The target was a type II toxin-antitoxin system RelE/ParE family toxin from Eubacteriales.

Target sequence: MNVKYRPSAIFDIESTAGYMEHELGNENAARKFRTRILQGISLLKKQPMMGMLLKERFDEIETEIRFFIIDKQIVFYEVNAAIEQIEVIRVLDSRTDYLALLFSQD

Starting antibody Fv, with heavy (HC) and light (LC) chains each numbered sequentially: VH: EVQLQQFGAELVKPGASVKISCKASGYTVTDSVYDWVKQSHGKSLEWIGDIGTFDGEIVYNQKFKGKATLTVDKSSSTAYMELRSLTSEDTAIYYCARFYLIIEYHWGQGTSVTVSS VL: DIVMTQSPSSLSVSAGEKVTMSCKSSQSLYFPYKLRNLFAWYQQKPGQPPKLLISGASSRYSGVPDRFTGSGSGTDFTLTISSVQAEDLAVYYCQNQDLFTVTFGAGTKLELK

Modelled complex:
Amino acid sequence: MNVKYRPSAIFDIESTAGYMEHELGNENAARKFRTRILQGISLLKKQPMMGMLLKERFDEIETEIRFFIIDKQIVFYEVNAAIEQIEVIRVLDSRTDYLALLFSQD
Amino acid sequence: EVQLQQFGAELVKPGASVKISCKASGYTVTDSVYDWVKQSHGKSLEWIGDIGTFDGEIVYNQKFKGKATLTVDKSSSTAYMELRSLTSEDTAIYYCARFYLIIEYHWGQGTSVTVSS
Amino acid sequence: DIVMTQSPSSLSVSAGEKVTMSCKSSQSLYFPYKLRNLFAWYQQKPGQPPKLLISGASSRYSGVPDRFTGSGSGTDFTLTISSVQAEDLAVYYCQNQDLFTVTFGAGTKLELK
């Protein structure tokens, strides 16, 4: 399966890494974060169903979005089996209003 | 429903080690991070570190490097913390916790470790 | 390391009174990208683990009474209890929820007269 990123997901990753570099002054943590997030997402190529369905956690939400957690960040993605594609939607801090952010306009 | 189970008390001698457990129940453990917190009697909370079950990555508070060792057993849904070279300063309640709202926020009930001669 | 400084260390008030307590961080905890402070308030009653009250500086956790109000941003944060009840007797801790480190304040002890 191929992995595609929404622009918002790329922005999420780079904004978090940028915060680590510039606000916290920790370049090593930022580099490590990028590596771990991207390596974790790459596992979806072999295990597209490894994340939990969001609707199984929040039964009032009608969606096929899946999620899993790396480094306190929630990776939200969808599987489109018809075209063998995984789309990474957002990478959001678990301590934010992530449902509001996830379902908001870009 | 998710719960973090810790067991009551450990009485240990100076210089020994202790390994305390935190068992998660009520969910699949593939996407979790476990935090550990120390609280000495009548004092504030100190963060020890965390361990992620996805990749086994650990972040330690620098103060606890060399004192604490964090591990996780995915097959039993159990996180562990080992404290070594115990002194009276290690006498405290030790909590495991999860600070993540999406999976559920929880604290264990704590394990009391008493170091006495 | 981010230092969290709470004041006062203790408060003694009558039931029904308004209580305000402060927490100051040595660095800004505001994350502009997410429009959120990486900050929480906890309540700890004797013999119990801490209980989350407020996340994101101002968002009440599920089941927390609306008499508890979190406010502030950046480096200065306030917890307000609009009308103190007997069950509010506890120590209140602030926490930074930085991406890689977690630190707690020393606590504010709330007692009823």
């Amino acid at each position: 399966m191929n992995v595609k990123y929404r622009p918002s997901a790329i922005f999420d990753i780079e904004s978090t890494a940028g915060y680590m570099e510039h606000e916290l002054g920790n370049e090593n943590a930022a580099r490590k974060f990028r590596t771990r997030i991207l390596q974790g997402i790459s596992l979806l190529k072999k295990q597209p169903m490894m994340g939990m369905l969001l609707k199984e956690r929040f039964d009032e939400i009608e969606t096929e979005i899946r999620f899993f957690i790396i480094d306190k960040q929630i990776v939200f993605y969808e599987v489109n089996a018809a075209i063998e594609q995984i789309e990474v939607i957002r990478v959001l801090d678990s301590r934010t209003d992530y449902l509001a952010l996830l379902f908001s306009q870009d | 429903e998710v719960q973090l189970q810790q067991f009551g008390a450990e009485l240990v001698k100076p210089g020994a080690s202790v390994k305390i457990s935190c068992k998660a129940s009520g969910y699949t453990v593939t996407d979790s991070v476990y935090d550990w917190v120390k609280q000495s009697h009548g004092k504030s909370l100190e963060w020890i570190g965390d361990i992620g079950t996805f990749d086994g990555e650990i972040v330690y508070n620098q103060k606890f490097k060399g004192k604490a060792t964090l591990t996780v057993d995915k097959s039993s849904s159990t996180a562990y913390m080992e404290l070594r070279s115990l002194t009276s300063e290690d006498t405290a309640i030790y909590y495991c916790a999860r600070f993540y709202l999406i999976i559920e926020y929880h604290w264990g009930q704590g394990t009391s470790v008493t170091v006495s001669s | 390391d981010i230092v969290m400084t709470q004041s006062p260390s203790s408060l003694s008030v009558s039931a029904g009174e308004k209580v305000t307590m402060s927490c100051k961080s040595s660095q800004s905890l505001y994350f502009p990208y997410k429009l959120r402070n990486l900050f929480a308030w906890y309540q700890q009653k004797p013999g119990q683990p801490p209980k989350l009250l407020i996340s994101g500086a101002s968002s009440r956790y599920s089941g927390v009474p609306d008499r508890f109000t979190g406010s502030g941003s950046g480096t200065d944060f306030t917890l307000t209890i609009s009308s103190v009840q007997a069950e509010d007797l506890a120590v209140y801790y602030c926490q930074n929820q930085d991406l890689f480190t977690v630190t707690f304040g020393a606590g504010t002890k709330l007692e009823l007269k």

Every structure and every effect on binding here was computed, not measured.

## Mutant 1

Modeling suggested that, with LC Ser28→Tyr and LC Asp98→Ser, the binder roughly retained its affinity. The starting design had no reliable placement on the target, so there were no earlier contacts to compare. In the mutant, the LC Ser98 backbone hydrogen-bonded to target Arg95, while LC Tyr28 found no lasting partner. The start remained the running best.

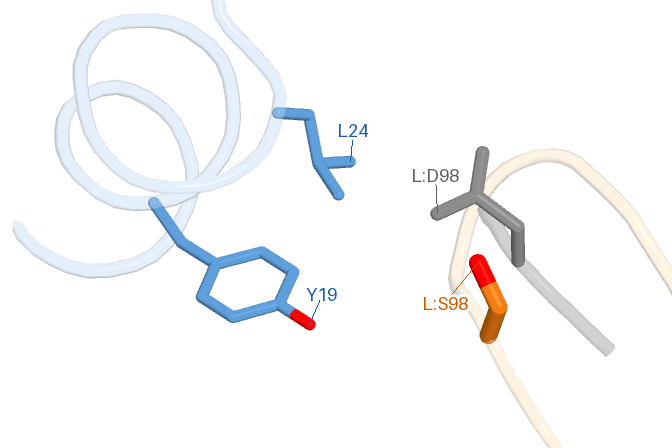
LC Asp98→Ser, with the old side chain gray, the new one orange, and target Tyr19 and Leu24 blue. Each close-up shows one of several predicted models, with close polar atoms joined by dashes; the text counts only contacts that most of the models share.

## Mutant 2

Predicted affinity following HC Asp35→Arg and HC Asp55→Pro turned out lower. These replacements took an acid out of each of the first two heavy-chain loops, but neither design docked convincingly, so contacts could not explain the loss.

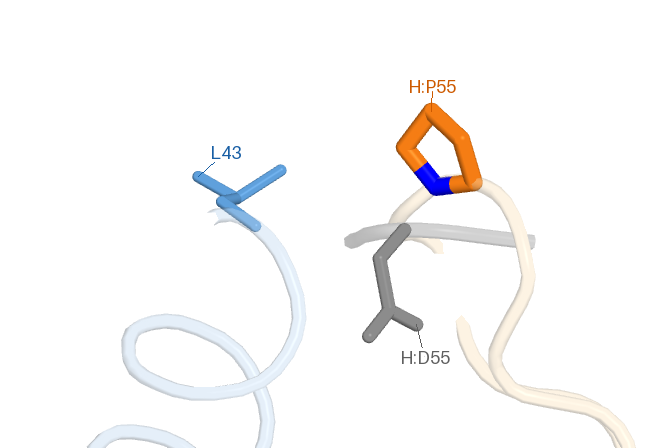
HC Asp55→Pro near target Leu43, with the old binder laid onto the new pose.

## Mutant 3

Following HC Leu101→Lys and LC Tyr33→Asn, the binder was expected to bind less tightly. Both traded a good packing side chain for a more polar one, though without a dependable pose, that explanation was only a guess.

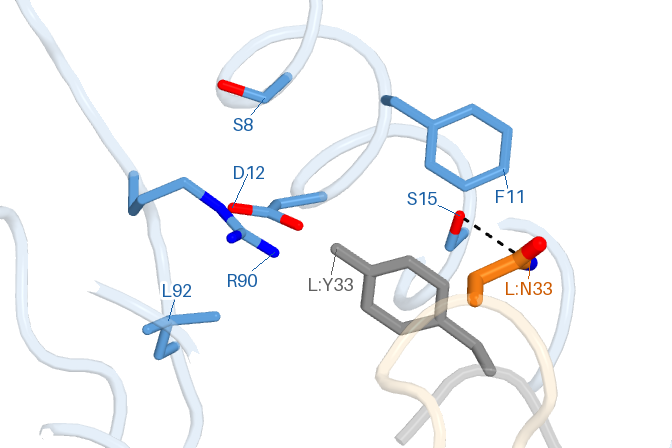
LC Tyr33→Asn with target Phe11, Asp12 and Ser15.

## Mutant 4

Next came HC Tyr100→Glu and LC Arg36→Glu, and modeling suggested that the binder lost affinity. Both made the loops more negative, but the placement stayed too uncertain to tell us what those charges faced.

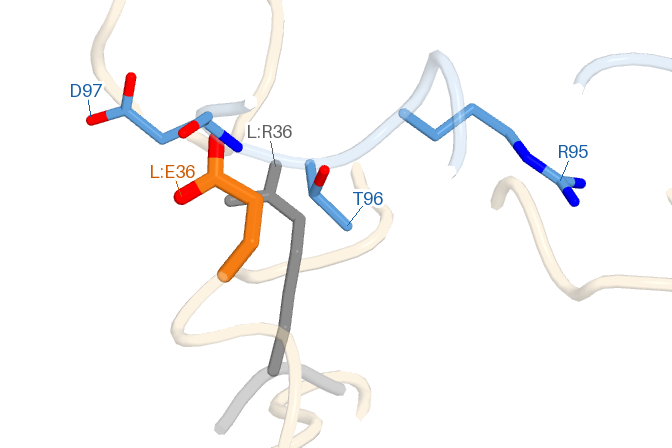
LC Arg36→Glu with target Arg95, Thr96 and Asp97.

## Mutant 5

With HC Leu101→Tyr, LC Tyr30→Phe and LC Leu99→Ser, computed affinity came out lower. Again there was no trustworthy pose to interpret, and the starting design stayed.

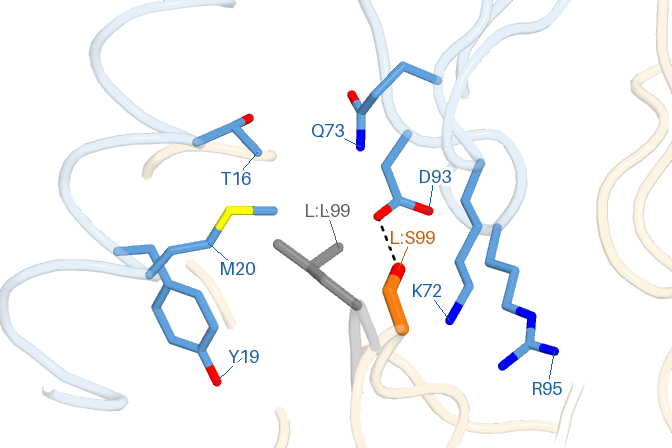
LC Leu99→Ser with target Thr16, Tyr19, Met20 and Arg95.

## Mutant 6

After LC Lys34→Tyr and LC Asp98→Ser, the binder was predicted to bind far more tightly. Now we had an interface to read. In CDR-L1, LC Tyr34 lay against target Leu92, Asp93, Thr96 and Leu101 and hydrogen-bonded to the Asp93 backbone. Tyrosine suits such a mixed surface, offering both a ring and a hydroxyl. LC Ser98 only grazed target Leu24 and Arg95.

That serine had appeared in mutant 1 without a gain, which pointed toward the tyrosine, although it was never tried alone. Both replacements entered the running best.

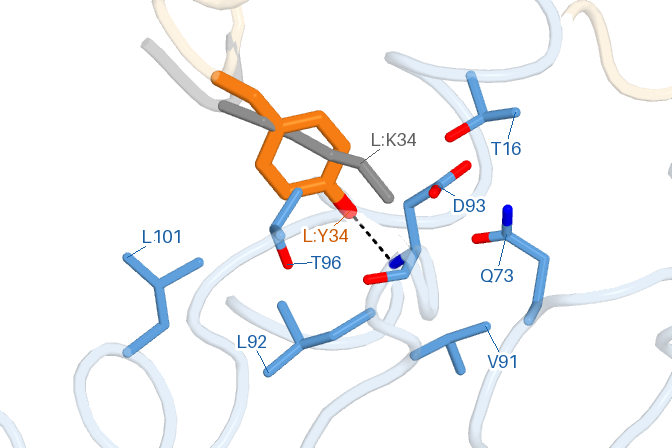
LC Lys34→Tyr with target Leu92, Asp93, Thr96 and Leu101.

## Mutant 7

Modeling suggested that, upon LC Leu38→Tyr and LC Leu99→Phe, the binder gained affinity. LC Leu38 had merely brushed target Tyr19, whereas the tyrosine hydrogen-bonded to target Asp93 and leaned on it and Arg95. In CDR-L3, LC Leu99 had rested on target Met20, and the phenylalanine also reached Thr16, Tyr19, Leu24 and Arg95. The larger side chains plausibly filled space the leucines had left open, and both were carried forward.

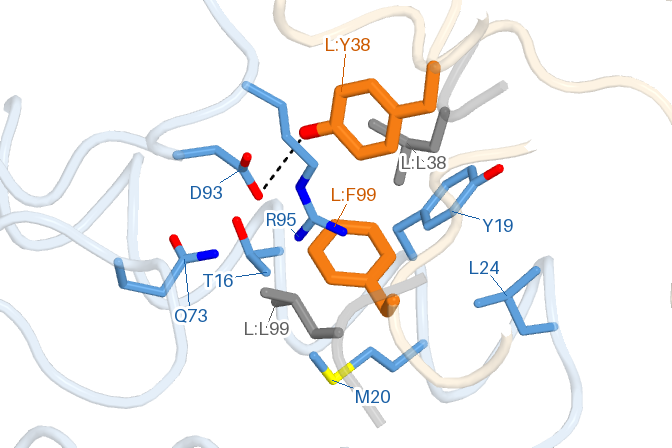
LC Leu99→Phe and LC Leu38→Tyr with target Tyr19, Met20, Asp93 and Arg95.

## Mutant 8

Predicted affinity following HC Val29→Gln and LC Arg36→Gly was far lower. HC position 29 had no persistent contact either way. LC Arg36, however, had lain along target Arg95 and Thr96, hydrogen-bonding to the Arg95 backbone, and glycine kept none of this. LC Tyr34 also let go of target Asp93, so a flexible glycine may have unsettled the loop.

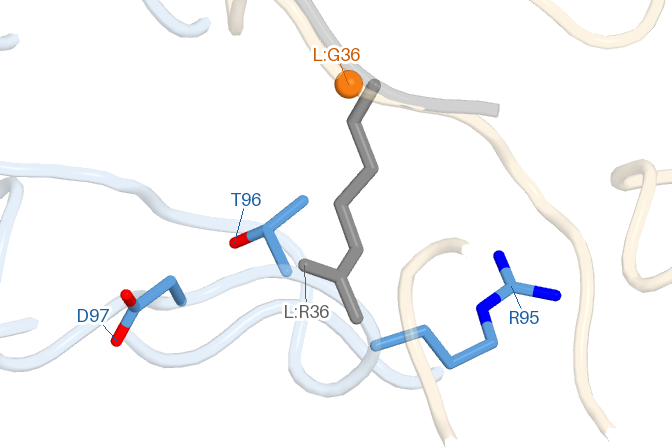
LC Arg36→Gly with target Arg95, Thr96 and Asp97.

## Mutant 9

Carrying HC Phe54→Tyr, HC Tyr100→Arg and LC Phe100→Leu, the binder was expected to hold the target less tightly. HC Phe54 had covered target Leu43, Met50, Phe68 and Ile70, of which tyrosine kept only Ile70. HC Tyr100 had rested on target Lys72 and Ser94, while arginine, despite a backbone hydrogen bond to Ser94, put positive charge beside Lys72 and Arg95. LC Leu100 kept target Leu24 but lost Ala29. Repulsion and thinner packing could both have contributed.

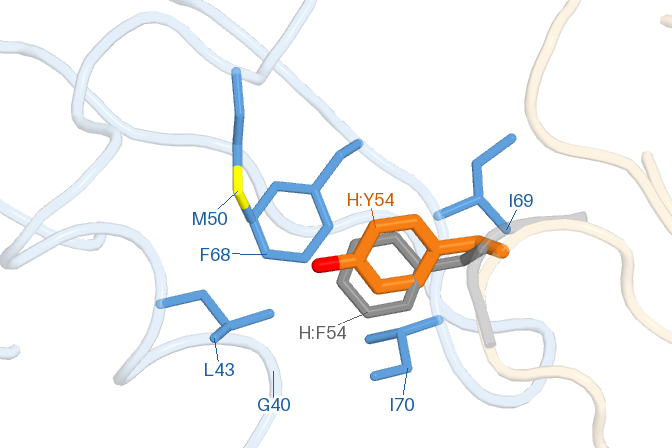
HC Phe54→Tyr with target Leu43, Met50, Phe68 and Ile70.

## Mutant 10

With HC Asp31→Asn, HC Ile103→Asp and LC Gln97→Asn, modeling indicated a gain in affinity. HC Asp31 had skimmed target strand residues Phe68 and Ile69, and the neutral asparagine settled onto them, hydrogen-bonding to the Ile69 backbone. In CDR-H3, HC Ile103 had lacked a stable partner, but aspartate formed a salt bridge with target Arg57. LC position 97 kept its backbone hydrogen bond to target Arg95.

The new contacts apparently outweighed losses such as the salt bridge from HC Asp50 to target Lys72. All three replacements joined the running best.

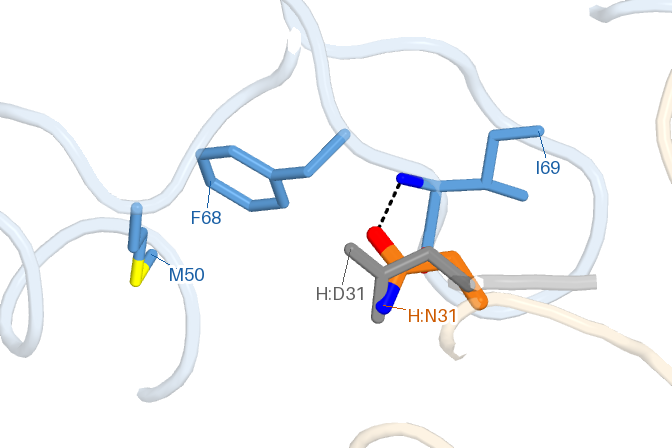
HC Asp31→Asn with target Met50, Phe68 and Ile69.

## Mutant 11

Computed affinity after HC Asp55→Ser, HC Phe99→Leu and LC Tyr34→Gly fell sharply. HC position 55 exchanged a salt bridge with target Arg36 for a hydrogen bond to Asp71. HC position 99 gave up its packing against target Lys72, Ser94 and Arg95. LC Gly34 made a backbone hydrogen bond with target Asp97, but had no ring to cover Asp93, Thr96 and Leu101. Any of these losses could have mattered.

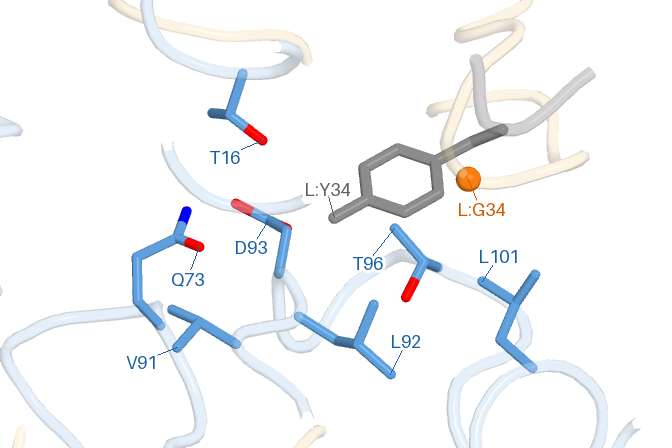
LC Tyr34→Gly with target Asp93, Thr96 and Leu101.

## Mutant 12

Following HC Glu104→Tyr and LC Phe100→Thr, the binder was predicted to bind less tightly. The first removed a salt bridge to target Arg57. The second replaced a ring spanning target Met20, Leu24, Asn26 and Ala29 with a short side chain that scarcely reached the last two. Charge pairing, nonpolar coverage or both were probably missed.

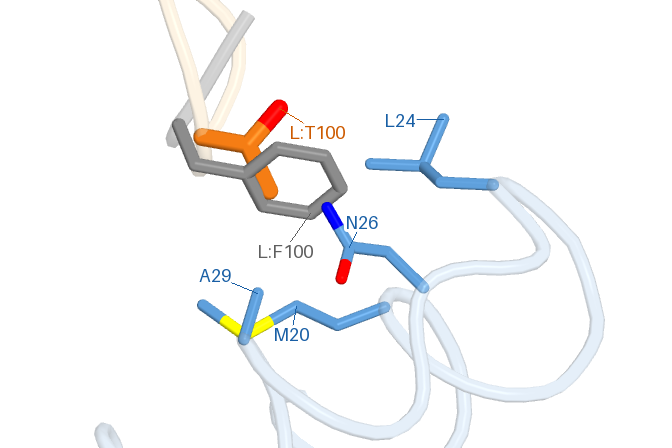
LC Phe100→Thr with target Met20, Leu24, Asn26 and Ala29.

## Mutant 13

Modeling suggested that HC Tyr27→Trp, HC Ile102→Val and LC Tyr33→Leu together cost a great deal of affinity. HC position 27 stayed at the fringe, while HC position 102 moved from target Arg95 to Phe58 and Tyr98. LC Tyr33 had sat on the target helix at Phe11, Asp12 and Ser15, hydrogen-bonding to the side chain and backbone of Asp12. Leucine, with no hydroxyl, lost Asp12 entirely, which was one likely contributor.

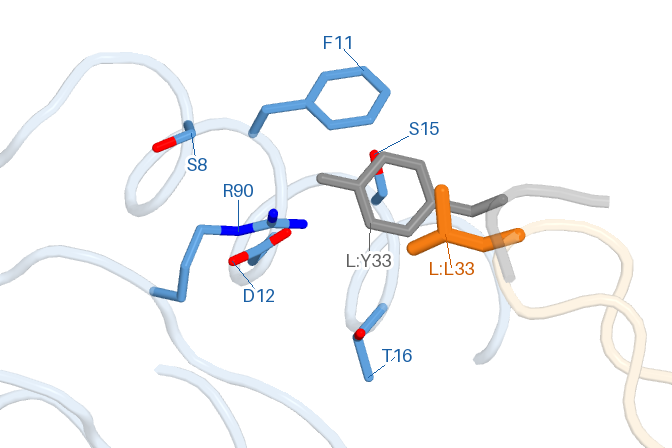
LC Tyr33→Leu with target Phe11, Asp12 and Ser15.

## Mutant 14

With LC Tyr33→Phe and LC Tyr34→Trp, predicted affinity turned out far lower. Both rings still found surface to cover: LC Phe33 met target Asp12 and Ser15, and LC Trp34 touched more residues than its predecessor. Yet the hydrogen bonds to target Asp12 and the Asp93 backbone were gone. Aromatic bulk alone seemed insufficient for this pair.

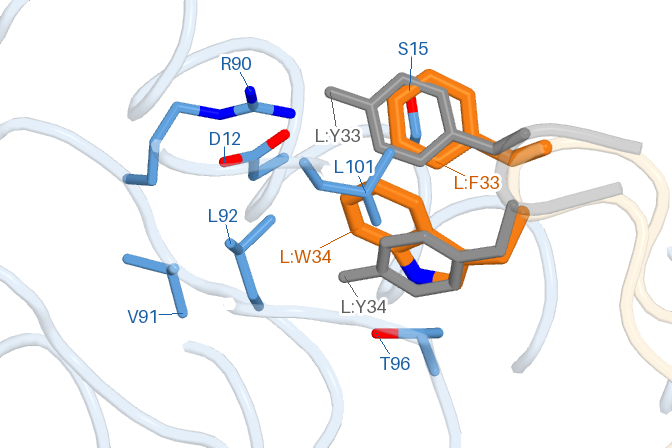
LC Tyr34→Trp and LC Tyr33→Phe with target Asp12, Ser15, Leu92 and Thr96.

## Mutant 15

After LC Leu29→His, LC Tyr30→Pro and LC Leu38's successor changed as LC Tyr38→Asn, the binder was expected to bind much more weakly. The first two positions only grazed target Tyr19, before and after. The shorter LC Asn38 lost the hydrogen bond to target Asp93 and the packing against Arg95. The whole pose also shifted, perhaps because that support was gone or because proline reshaped the loop.

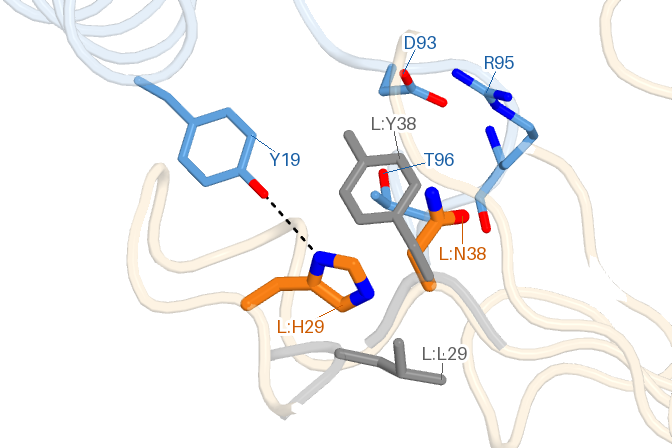
LC Tyr38→Asn and LC Leu29→His with target Tyr19, Asp93 and Arg95, the old binder laid onto the new pose.

## Mutant 16

Upon LC Tyr30→Phe and LC Thr101→Asp, modeling suggested that affinity was about retained. Either ring at LC position 30 just brushed target Tyr19, and LC position 101 lost only a glancing touch on target Leu24. These edge positions appeared tolerant, and the running best stood.

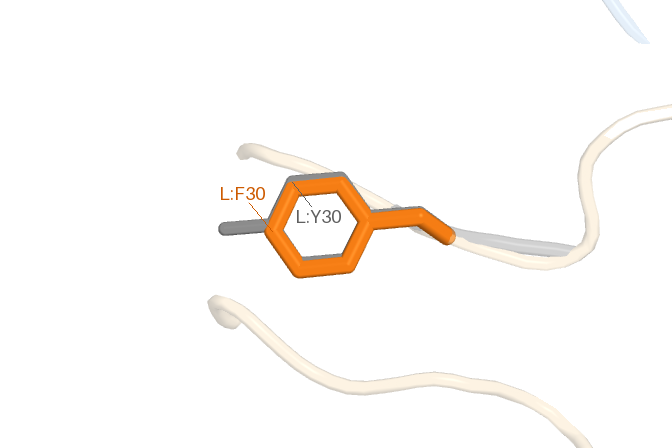
LC Tyr30→Phe, with no target residue close enough to draw.

## Mutant 17

Computed affinity following HC Tyr27→Trp, HC Phe54→Asn and HC Ile102→Glu was essentially unchanged. HC Trp27 had no steady partner, and HC Asn54 only skimmed the nonpolar patch that phenylalanine had covered. HC Glu102 lay against target Arg95, as isoleucine had. Its charge might have offset the lost packing, but no salt bridge appeared, so the contacts left this result unexplained. The replacements were not kept.

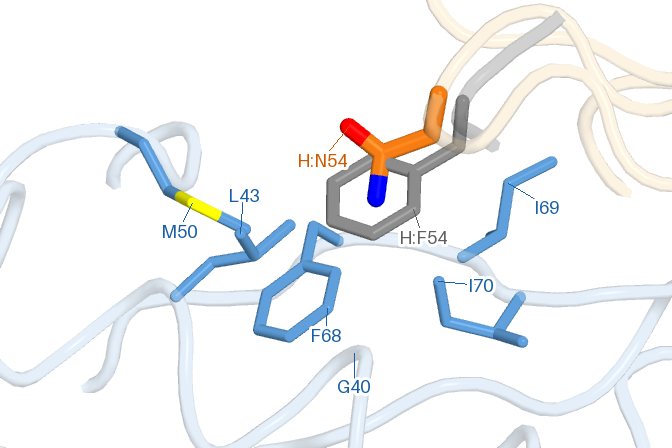
HC Phe54→Asn with target Leu43, Met50, Phe68 and Ile70.

## Mutant 18

With HC Asp35→Thr and HC Phe54→Tyr, the binder was predicted to bind less tightly. HC Tyr54 preserved the ring's packing and added a hydrogen bond to the target Gly40 backbone, while HC Thr35 lost the salt bridge to target Lys72. That bridge was a plausible cause, although both mutants containing HC Tyr54 fared worse, so the tyrosine could not be cleared.

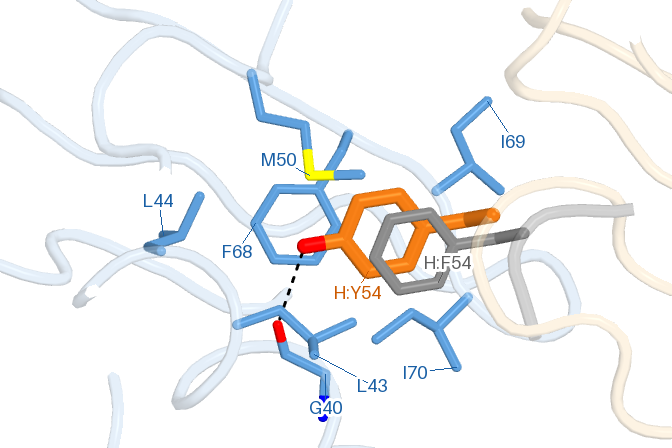
HC Phe54→Tyr with target Gly40, Leu43, Met50 and Phe68.

## What the predictions favored

The overall best was mutant 10, predicted to bind far better than the start. It carried HC Asp31→Asn and Ile103→Asp, with LC Lys34→Tyr, Leu38→Tyr, Gln97→Asn, Asp98→Ser and Leu99→Phe.

Final sequence: VH: EVQLQQFGAELVKPGASVKISCKASGYTVTNSVYDWVKQSHGKSLEWIGDIGTFDGEIVYNQKFKGKATLTVDKSSSTAYMELRSLTSEDTAIYYCARFYLIDEYHWGQGTSVTVSS VL: DIVMTQSPSSLSVSAGEKVTMSCKSSQSLYFPYYLRNYFAWYQQKPGQPPKLLISGASSRYSGVPDRFTGSGSGTDFTLTISSVQAEDLAVYYCQNNSFFTVTFGAGTKLELK

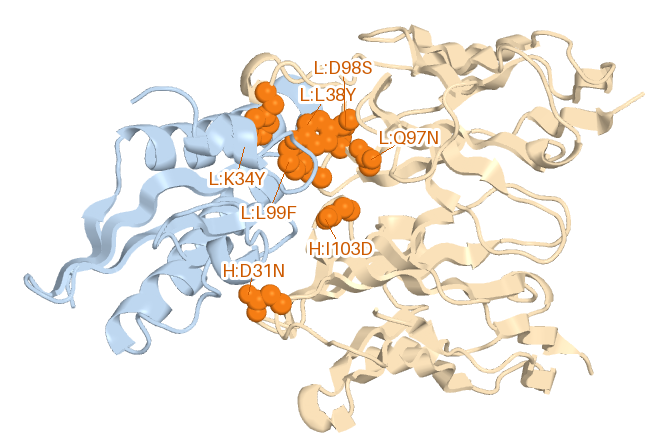
The final complex, with the target pale blue, the binder pale orange, and side chains that differ from the start as orange spheres.

So what did this target want? Replacements always came in groups, so each position's role was an inference. In CDR-L1, the predictions favored side chains that both pack and hydrogen-bond: LC Tyr33 at target Asp12, LC Tyr34 and Tyr38 at target Asp93, and LC Arg36 along target Arg95. In CDR-L3, they favored broad nonpolar rings, LC Phe99 and Phe100, over the helical surface around target Met20.

On the heavy chain, they favored acids facing the target's bases: HC Asp35 toward Lys72, HC Asp55 toward Arg36, and HC Asp103 and Glu104 toward Arg57. A neutral HC Asn31 suited the target strand at Ile69, and HC Phe99 supplied packing near target Arg95. HC Phe54 covered a nonpolar patch but seemed replaceable in at least one combination.

The predictions disfavored designs that shrank the light chain's contacting rings, gave up those tyrosines' hydrogen bonds, put glycine or proline into CDR-L1, removed the paired acids, or brought positive charge beside target Lys72 and Arg95.